Interviewer: The target is a peptidyl-prolyl cis-trans isomerase from unclassified Candidatus Dadabacteria: MSNQAERGDTVTLNFDGRIEDGSTFHTFDETPITVELGSGSLVKGLEERILGMSEGEEKEFRVMPESGYGIEKPELIHTVGSDMFAKTDITPDIGMVLKTPHGNCHITRIEGGKVEISYNHPLAGRTLDYRVKVLKVVKK

The starting design is a 73-residue minibinder: MLFKAKKIYLYDLYGNYTEAEVLDSTEKGLKIKVDDKIYFLKLLSSDETTFRFISEDGDVYFFDKKLNVFIKI

Here is the predicted structure of the unmutated complex.
């Protein structure tokens, strides 16, 4: 009971994860991370699943976009003609950030004389798969 | 060299980003400049689609090679 992770505790974790579309990341073979639960340092859905875990406990779970990096909002996605860049020093490239009067967006697709931009988080709409092991819990 | 780009964008969990200048790129990581401060992002792992880094402050970022973005995780 005293070793269960609660908000305000500092936990040391191994975790690995996968973005469902095939991008993966791992920490199990790397330096563990140390975070304070409730500080906003972890994706919401990840933090929620770590709460209540004991030292040495390992779990696998899925985080849906609502508790991940957010849902994808179609109204934040726009397509422009590539010729709008013709009089600029800008050569469009995927991932490039553009400053606009409406804020910053990034290029998500370049095809057929068209450039798609998005004001969403780059991982909005993505499902995340995690495997987590709690190595240490330091109570508040 | 891990990166040829001179500028990178580091997204936080909420969609805010920090623009950073890449000063050096080696197999061990990235030396970057944000405003007037220099940071090192240590390479933790890589595969066909991603790189993953950790900052000196313990923040973990992954780089999605398809999306061409750095995102805090």
């Amino acid at each position: 009971m005293s070793n269960q992770a609660e908000r305000g505790d500092t936990v040391t974790l191994n975790f690995d994860g996968r973005i469902e579309d095939g991008s993966t990341f791992h920490t199990f073979d790397e330096t563990p991370i140390t975070v304070e639960l409730g500080s906003g340092s972890l994706v919401k859905g990840l933090e929620e699943r770590i709460l209540g875990m004991s030292e040495g406990e390992e779990k696998e779970f899925r985080v849906m976009p609502e508790s991940g990096y957010g849902i994808e909002k179609p109204e934040l996605i726009h397509t422009v003609g590539s010729d709008m860049f013709a009089k600029t020093d800008i050569t469009p490239d995927i991932g490039m950030v553009l400053k606009t009067p409406h804020g910053n967006c990034h290029i998500t697709r370049i095809e057929g004389g068209k450039v798609e931009i998005s004001y969403n988080h780059p991982l909005a709409g993505r499902t995340l798969d995690y495997r987590v092991k709690v190595l240490k819990v330091v109570k508040k | 060299m891990l990166f040829k780009a001179k500028k990178i964008y580091l997204y936080d969990l909420y969609g805010n980003y920090t623009e950073a200048e890449v000063l050096d790129s080696t197999e061990k990581g990235l030396k970057i400049k944000v405003d007037d401060k220099i940071y090192f992002l240590k390479l933790l792992s890589s595969d066909e689609t991603t790189f993953r880094f950790i900052s000196e402050d313990g923040d973990v970022y992954f780089f999605d090679k398809k999306l061409n973005v750095f995102i805090k995780i």

Where do they meet?

Designer: The binder's strands and loops cover hydrophobic target patches around F15, I19 and F25, around L42 and Y69, and around V97, P122 and L123. Target S23 and E30 offer polar partners. Every structure and binding effect here is computed by a predictive model, not measured.

Interviewer: Mutations always refer to the binder. What do G58P and I73T do?

Designer: G58 grazes target I33, and I73 rests against F15 and F25. The candidate scores below the start. Threonine keeps only F25, and proline has no lasting contact. Proline may strain its strand, though the two effects cannot be separated.

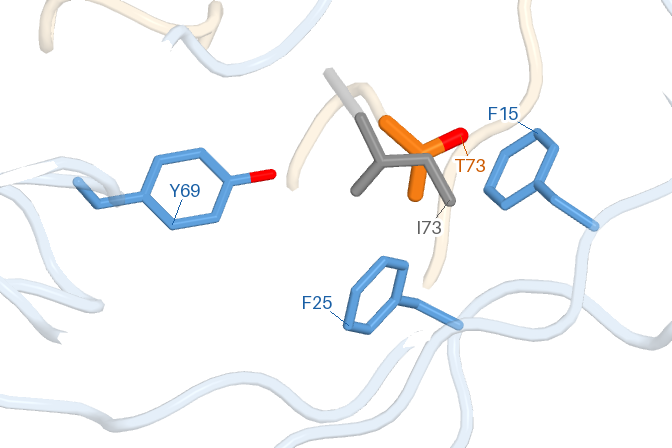
I73T beside target F15, F25 and Y69, with the old side chain gray, the new one orange and target residues blue. The close-ups each come from a single predicted structure, whose polar contacts are dashed; the text follows the consensus of the predictions, so the two can differ.

Interviewer: What about G15P, F62W, N68D and I71Y?

Designer: G15 skims target H121, F62 contacts I19 and L123, N68 hydrogen-bonds to the I94 backbone, and I71 meets Y69, H121 and L123. The set is predicted to be very harmful. No reliable arrangement emerges, so crowding by the larger rings is only a guess.

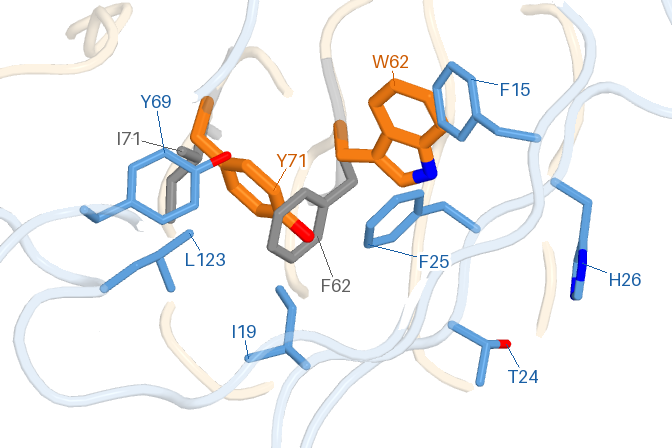
I71Y and F62W among target I19, F25, Y69 and L123.

Interviewer: And L67D alone?

Designer: This loop leucine lightly touches target I94, G95, P122, L123 and R126. The mutation is predicted to destabilize the complex. Aspartate loses P122 and L123, and binder Y17 loses its hydrogen bond to target N104. A charge probably suits this greasy patch poorly.

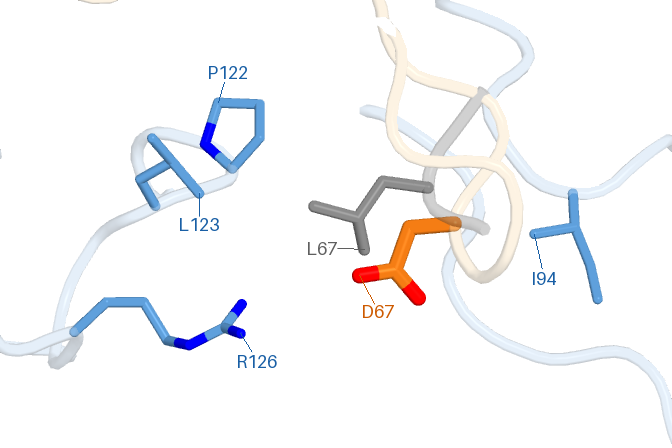
L67D near target I94, P122, L123 and R126.

Interviewer: How about L67M with Y17P?

Designer: L67 has those same light contacts, while Y17 lies against target V97 and hydrogen-bonds to N104. The pair scores above the start and becomes the current lead. Proline keeps both neighbors without the bond, and methionine settles onto P122 and L123. Its flexible, nonpolar chain may fit better, though either mutation could be responsible.

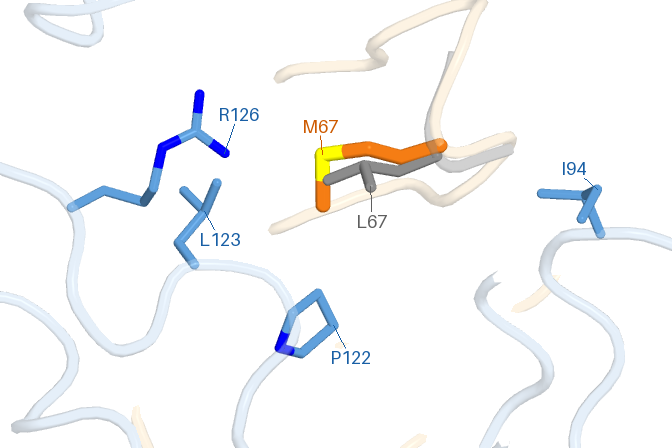
L67M near target I94, P122, L123 and R126.

Interviewer: What does I73S do?

Designer: In the current lead, I73 contacts target F15. Serine is predicted to be harmless, with no real gain, so isoleucine stays. Serine makes only glancing contacts and the binder shifts, gaining target M96 and R18 while loosening elsewhere. Those changes may offset each other.

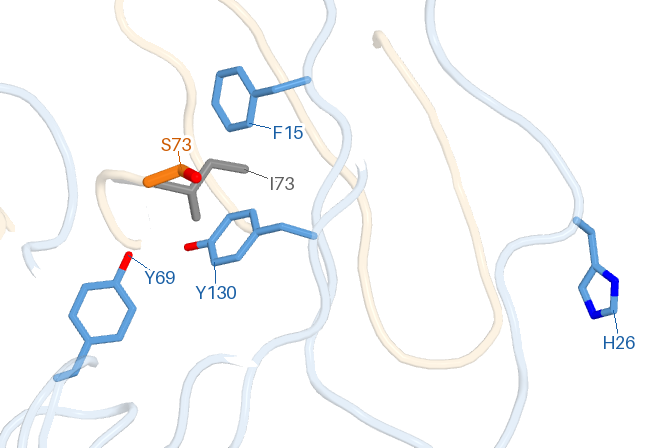
I73S with target F15, H26, Y69 and Y130.

Interviewer: And G15S, R52E and I71H?

Designer: G15 grazes target H121, R52 hydrogen-bonds to H26, and I71 meets Y69, P122 and L123. This candidate scores far below the current lead. Serine remains peripheral, histidine contacts F25 and L123, and glutamate sits near target E30. Repulsion between those acids plausibly contributes.

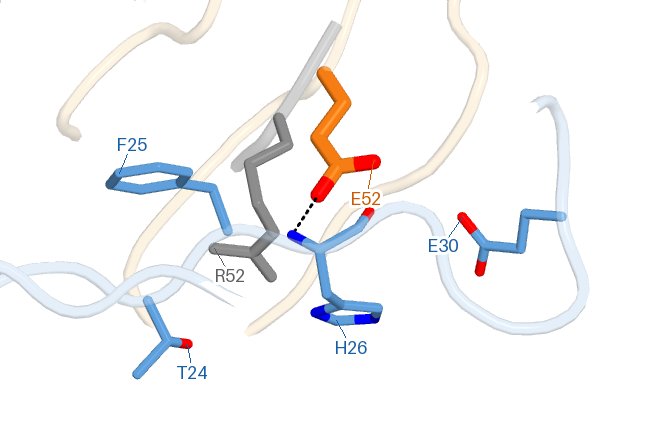
R52E beside target T24, F25, H26 and E30.

Interviewer: What happens with Y11W?

Designer: Y11, on the first strand, touches target V97 and P122. Tryptophan is predicted to stabilize the complex and is carried forward. It keeps both contacts and adds H106, suggesting that the larger ring spans this surface better.

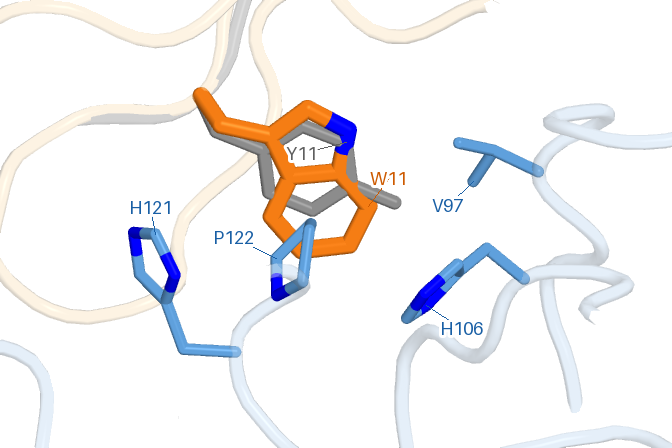
Y11W among target V97, H106, H121 and P122.

Interviewer: How do W11H, R52M, F62D and I73V fare?

Designer: W11 has the contacts just described. R52 now bonds to the target's T24 backbone and forms a salt bridge with E30, F62 covers I19 and S23 through F25, and I73 meets F15 and F25. The combination is predicted to be very harmful. Histidine keeps only P122, methionine touches F25 and H26 without polar bonds, aspartate bonds to S23, and valine keeps only F25. Lost hydrophobic coverage and charge pairing may both matter.

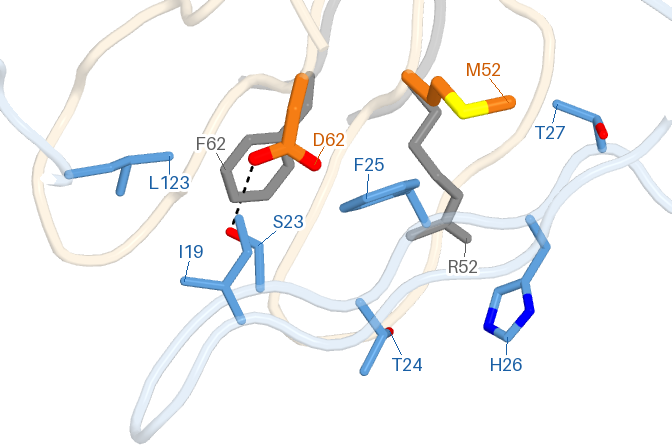
R52M and F62D near target I19, S23, T24, F25 and H26.

Interviewer: What about L13A, G15L, E19D and S45L?

Designer: L13 contacts target S41, L42 and Y69, G15 skims H121, E19 has no regular partner, and S45 hydrogen-bonds to E30. The candidate scores below the current lead. Alanine touches only V43, and L45 trades E30 for H26. L15 gains a backbone bond to target N104 and D19 a salt bridge to K99, apparently too little compensation.

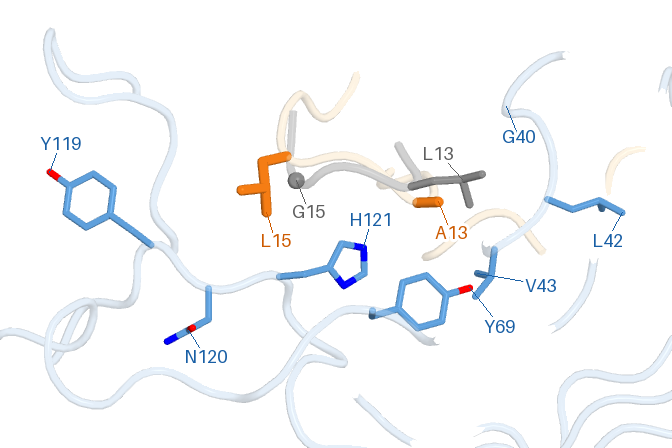
L13A and G15L with target L42, V43, Y69 and H121.

Interviewer: And W11Y, R52L and N68Y?

Designer: W11 spans target V97, H106 and P122, R52 bonds to T24 and E30, and N68 bonds to the I94 backbone. These mutations are predicted to destabilize the complex severely. Y11 loses H106, leucine retains only F25, and Y68 merely brushes I94 and G95. Weakening several separate attachments probably adds up.

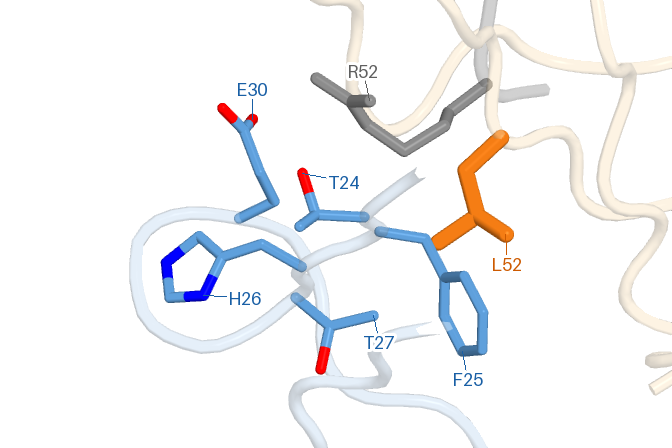
R52L beside target T24, F25, H26 and E30.

Interviewer: What if W11Y comes with L13M?

Designer: W11 covers that same patch, and L13 sits against target S41, L42 and Y69. The pair scores far below the current lead. Tyrosine keeps only P122 and methionine only L42, while binder S45 and R52 lose their bonds to target E30. Poorer packing here may unsettle the wider interface.

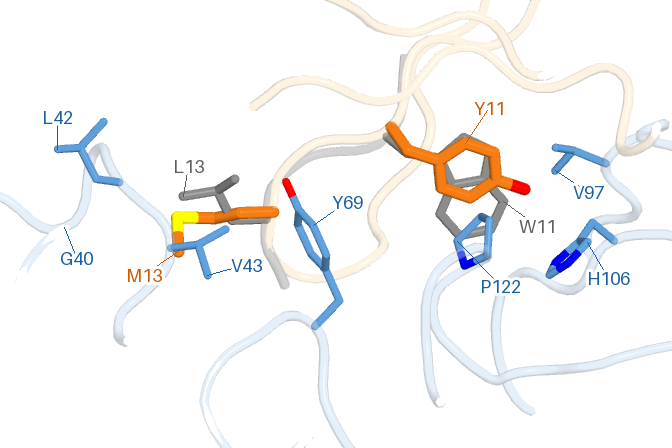
L13M and W11Y among target L42, Y69, V97, H106 and P122.

Interviewer: How about E19Q, T50D, K66I and N68F?

Designer: E19 lacks a steady partner, T50 contacts target S23, K66 grazes I94, and N68 bonds to that residue's backbone. The set is predicted to be highly harmful. The binder cannot be placed with confidence, so contacts offer no explanation.

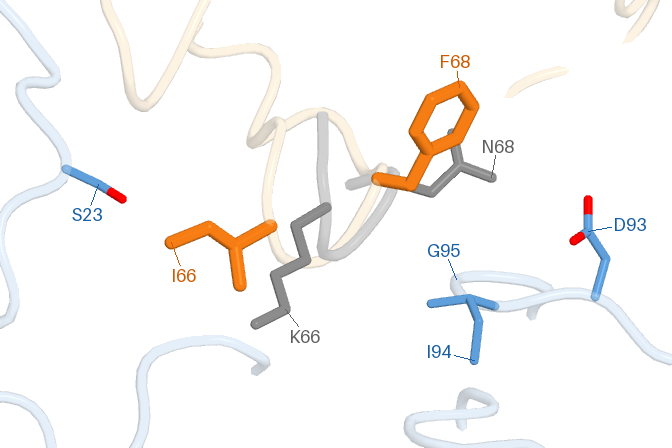
N68F and K66I, overlaid on the earlier design's pose, near target D93, I94 and G95.

Interviewer: What do T49K, T50V and V60L do?

Designer: T49 brushes target S23, T50 rests against it, and V60 contacts H26. Together they are predicted to be helpful, and this becomes the current lead. K49 and V50 make only light contacts around S23, while leucine reaches F15, H26 and I33. That broader hydrophobic contact is a plausible cause, though it is not isolated.

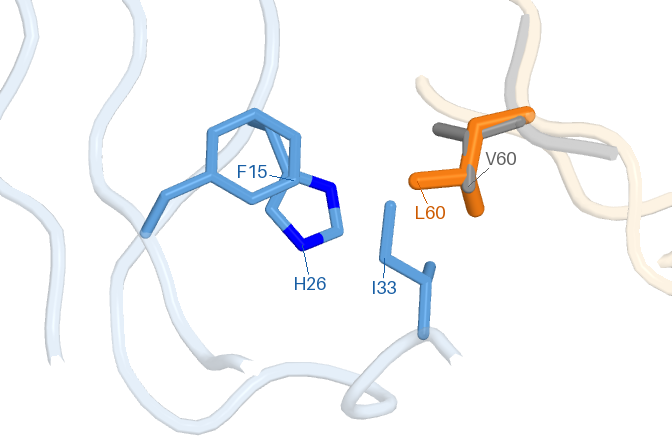
V60L with target F15, H26 and I33.

Interviewer: And D47E, F62N and I73M?

Designer: D47 skims target T24, F62 contacts I19, F25 and L123, and I73 meets F15 and F25. This candidate scores below the current lead. Glutamate stays peripheral, asparagine bonds to the target's G17 and I19 backbones, and methionine moves to G17, R18 and Y130. The new bonds may not repay the packing lost around F25.

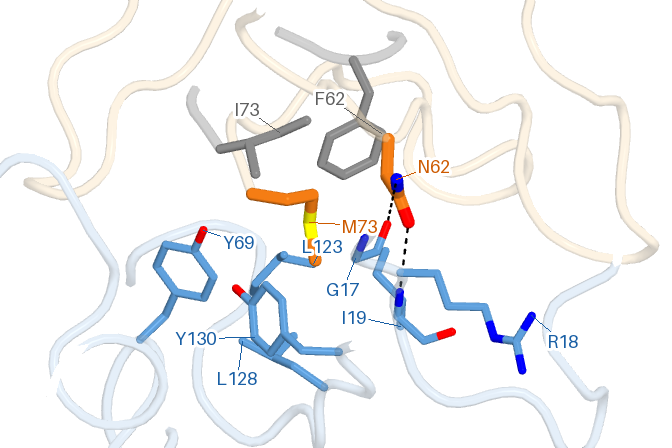
I73M and F62N near target G17, R18, I19 and Y130.

Interviewer: What about P17F with R52L?

Designer: P17 touches target V97 and N104, while R52 bonds to the T24 backbone and lies against F25 and E30. The pair is predicted to destabilize the complex greatly. Phenylalanine keeps proline's partners. Leucine contacts F25 and H26 but loses T24 and E30, and binder S45 also loses its E30 bond. Again, arginine's polar tip seems important.

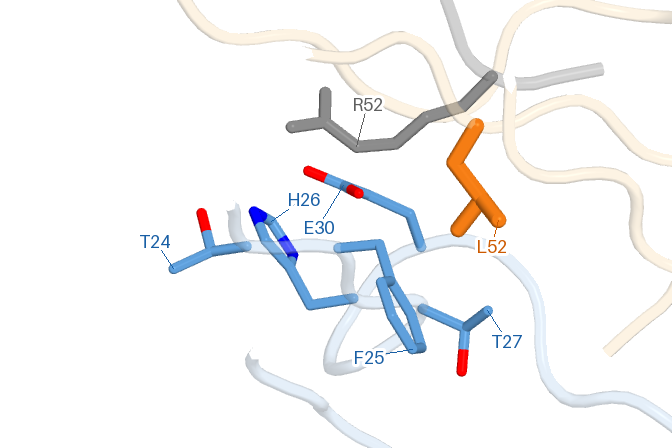
R52L among target T24, F25, H26 and E30.

Interviewer: How do L13F, F62M, D64H and I71V fare?

Designer: L13 contacts target L42 and Y69, F62 covers I19, F25 and L123, D64 grazes S23, and I71 meets Y69 and L123. The candidate scores above the current lead and replaces it. Phenylalanine adds S41 and V43, histidine hydrogen-bonds to D21 and S23, and valine adds H121, although methionine keeps only F25. Binder E19 also pairs with target K99. Fuller packing and removing an acid near D21 may both contribute.

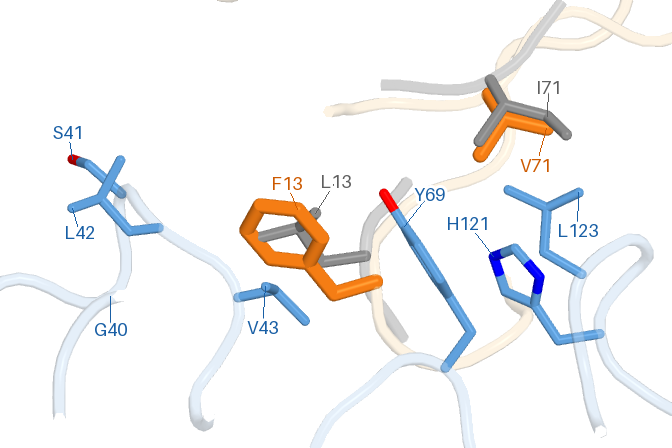
L13F and I71V with target S41, L42, V43, Y69, H121 and L123.

Interviewer: And Y9M, L44Y, R52H and I73L?

Designer: Y9 touches target V97, L44 touches E30, R52 bonds to T24 and E30, and I73 meets F15 and F25. This set is predicted to be very harmful. M9 and Y44 keep their partners, but L73 loses F15. Histidine bonds to the T24 and F25 backbones without the E30 salt bridge, and binder F13 loses target S41 and L42. Histidine may be too short and too weakly charged to replace arginine.

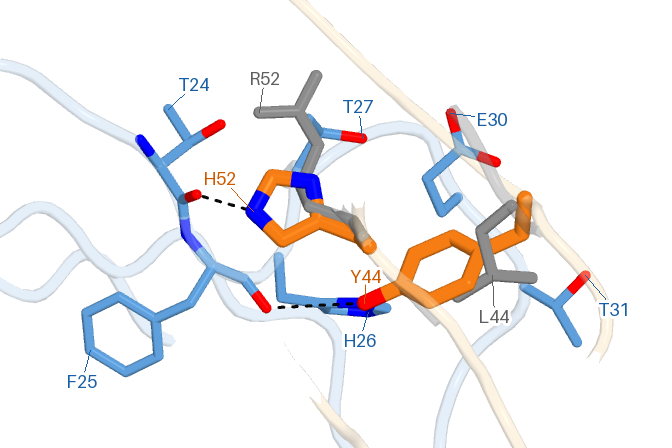
R52H and L44Y beside target T24, F25, H26 and E30.

Interviewer: What happens with D12H, G15Y, H64M and V71F?

Designer: D12's backbone bonds to target H121, which G15 skims. H64 bonds to D21 and S23, and V71 contacts Y69, H121 and L123. The candidate scores below the current lead. H12 keeps the backbone bond, tyrosine finds no stable partner, and phenylalanine exchanges H121 for I19. Methionine loses both of H64's bonds, a likely cost.

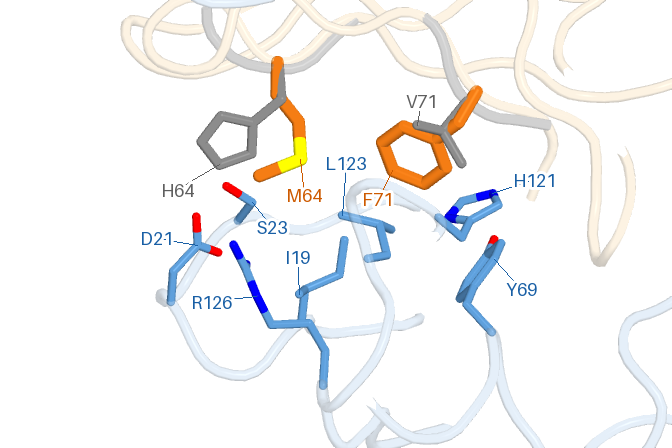
V71F and H64M near target I19, D21, S23, Y69 and L123.

Interviewer: What about W11Y, V69R and K72G?

Designer: W11 spans target V97, H106 and P122, binder V69 rests on P122, and K72's backbone bonds to target Y69. The mutations are predicted to destabilize the complex sharply. No dependable placement results, so any reason is tentative: a smaller ring, a charge against a nonpolar patch or a floppier strand.

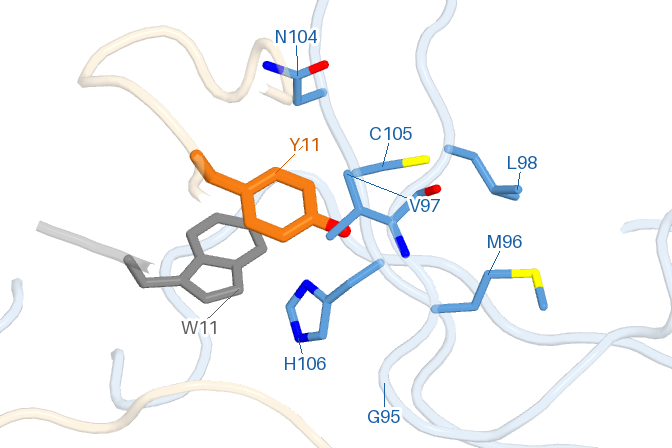
W11Y, overlaid on the earlier design's pose, near target V97, N104 and H106.

Interviewer: Which design comes out best overall?

Designer: The one carrying Y11W, L13F, Y17P, T49K, T50V, V60L, F62M, D64H, L67M and I71V. It scores far above the start, with a confidently predicted interface.

Its sequence is: MLFKAKKIYLWDFYGNPTEAEVLDSTEKGLKIKVDDKIYFLKLLSSDEKVFRFISEDGDLYMFHKKMNVFVKI

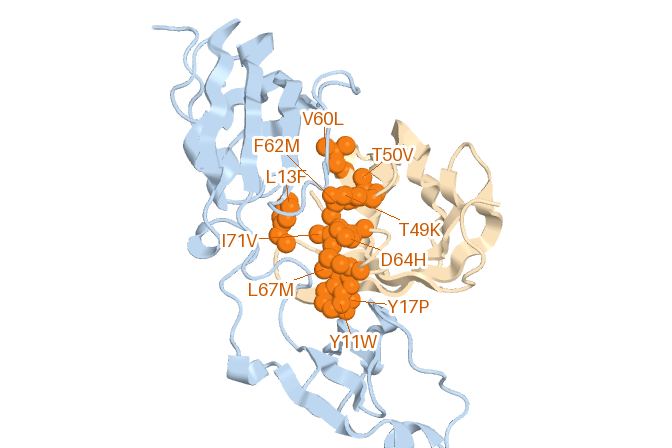
The whole final complex, with the target pale blue, the binder pale orange and side chains that differ from the start as orange spheres.

Interviewer: So what does this target want from a binder?

Designer: The predictions favor broad hydrophobic coverage. The clearest case is tryptophan at binder position 11, across target V97, H106 and P122. Grouped mutations support phenylalanine at 13 against L42, V43 and Y69, leucine at 60 against F15 and I33, and methionine at 67 against P122 and L123. Nonpolar side chains at 62 and 71 cover F25 and Y69, while 73 tolerates serine.

They also favor specific polar partners: arginine at 52 and serine at 45 for target E30, histidine at 64 for D21 and S23, and asparagine at 68 for the I94 backbone. Every candidate replacing R52 or N68 scores far below its lead, although neither is ever changed alone. The predictions argue against giving up those bonds, shrinking W11, or placing acids at binder positions 52, 62 or 67.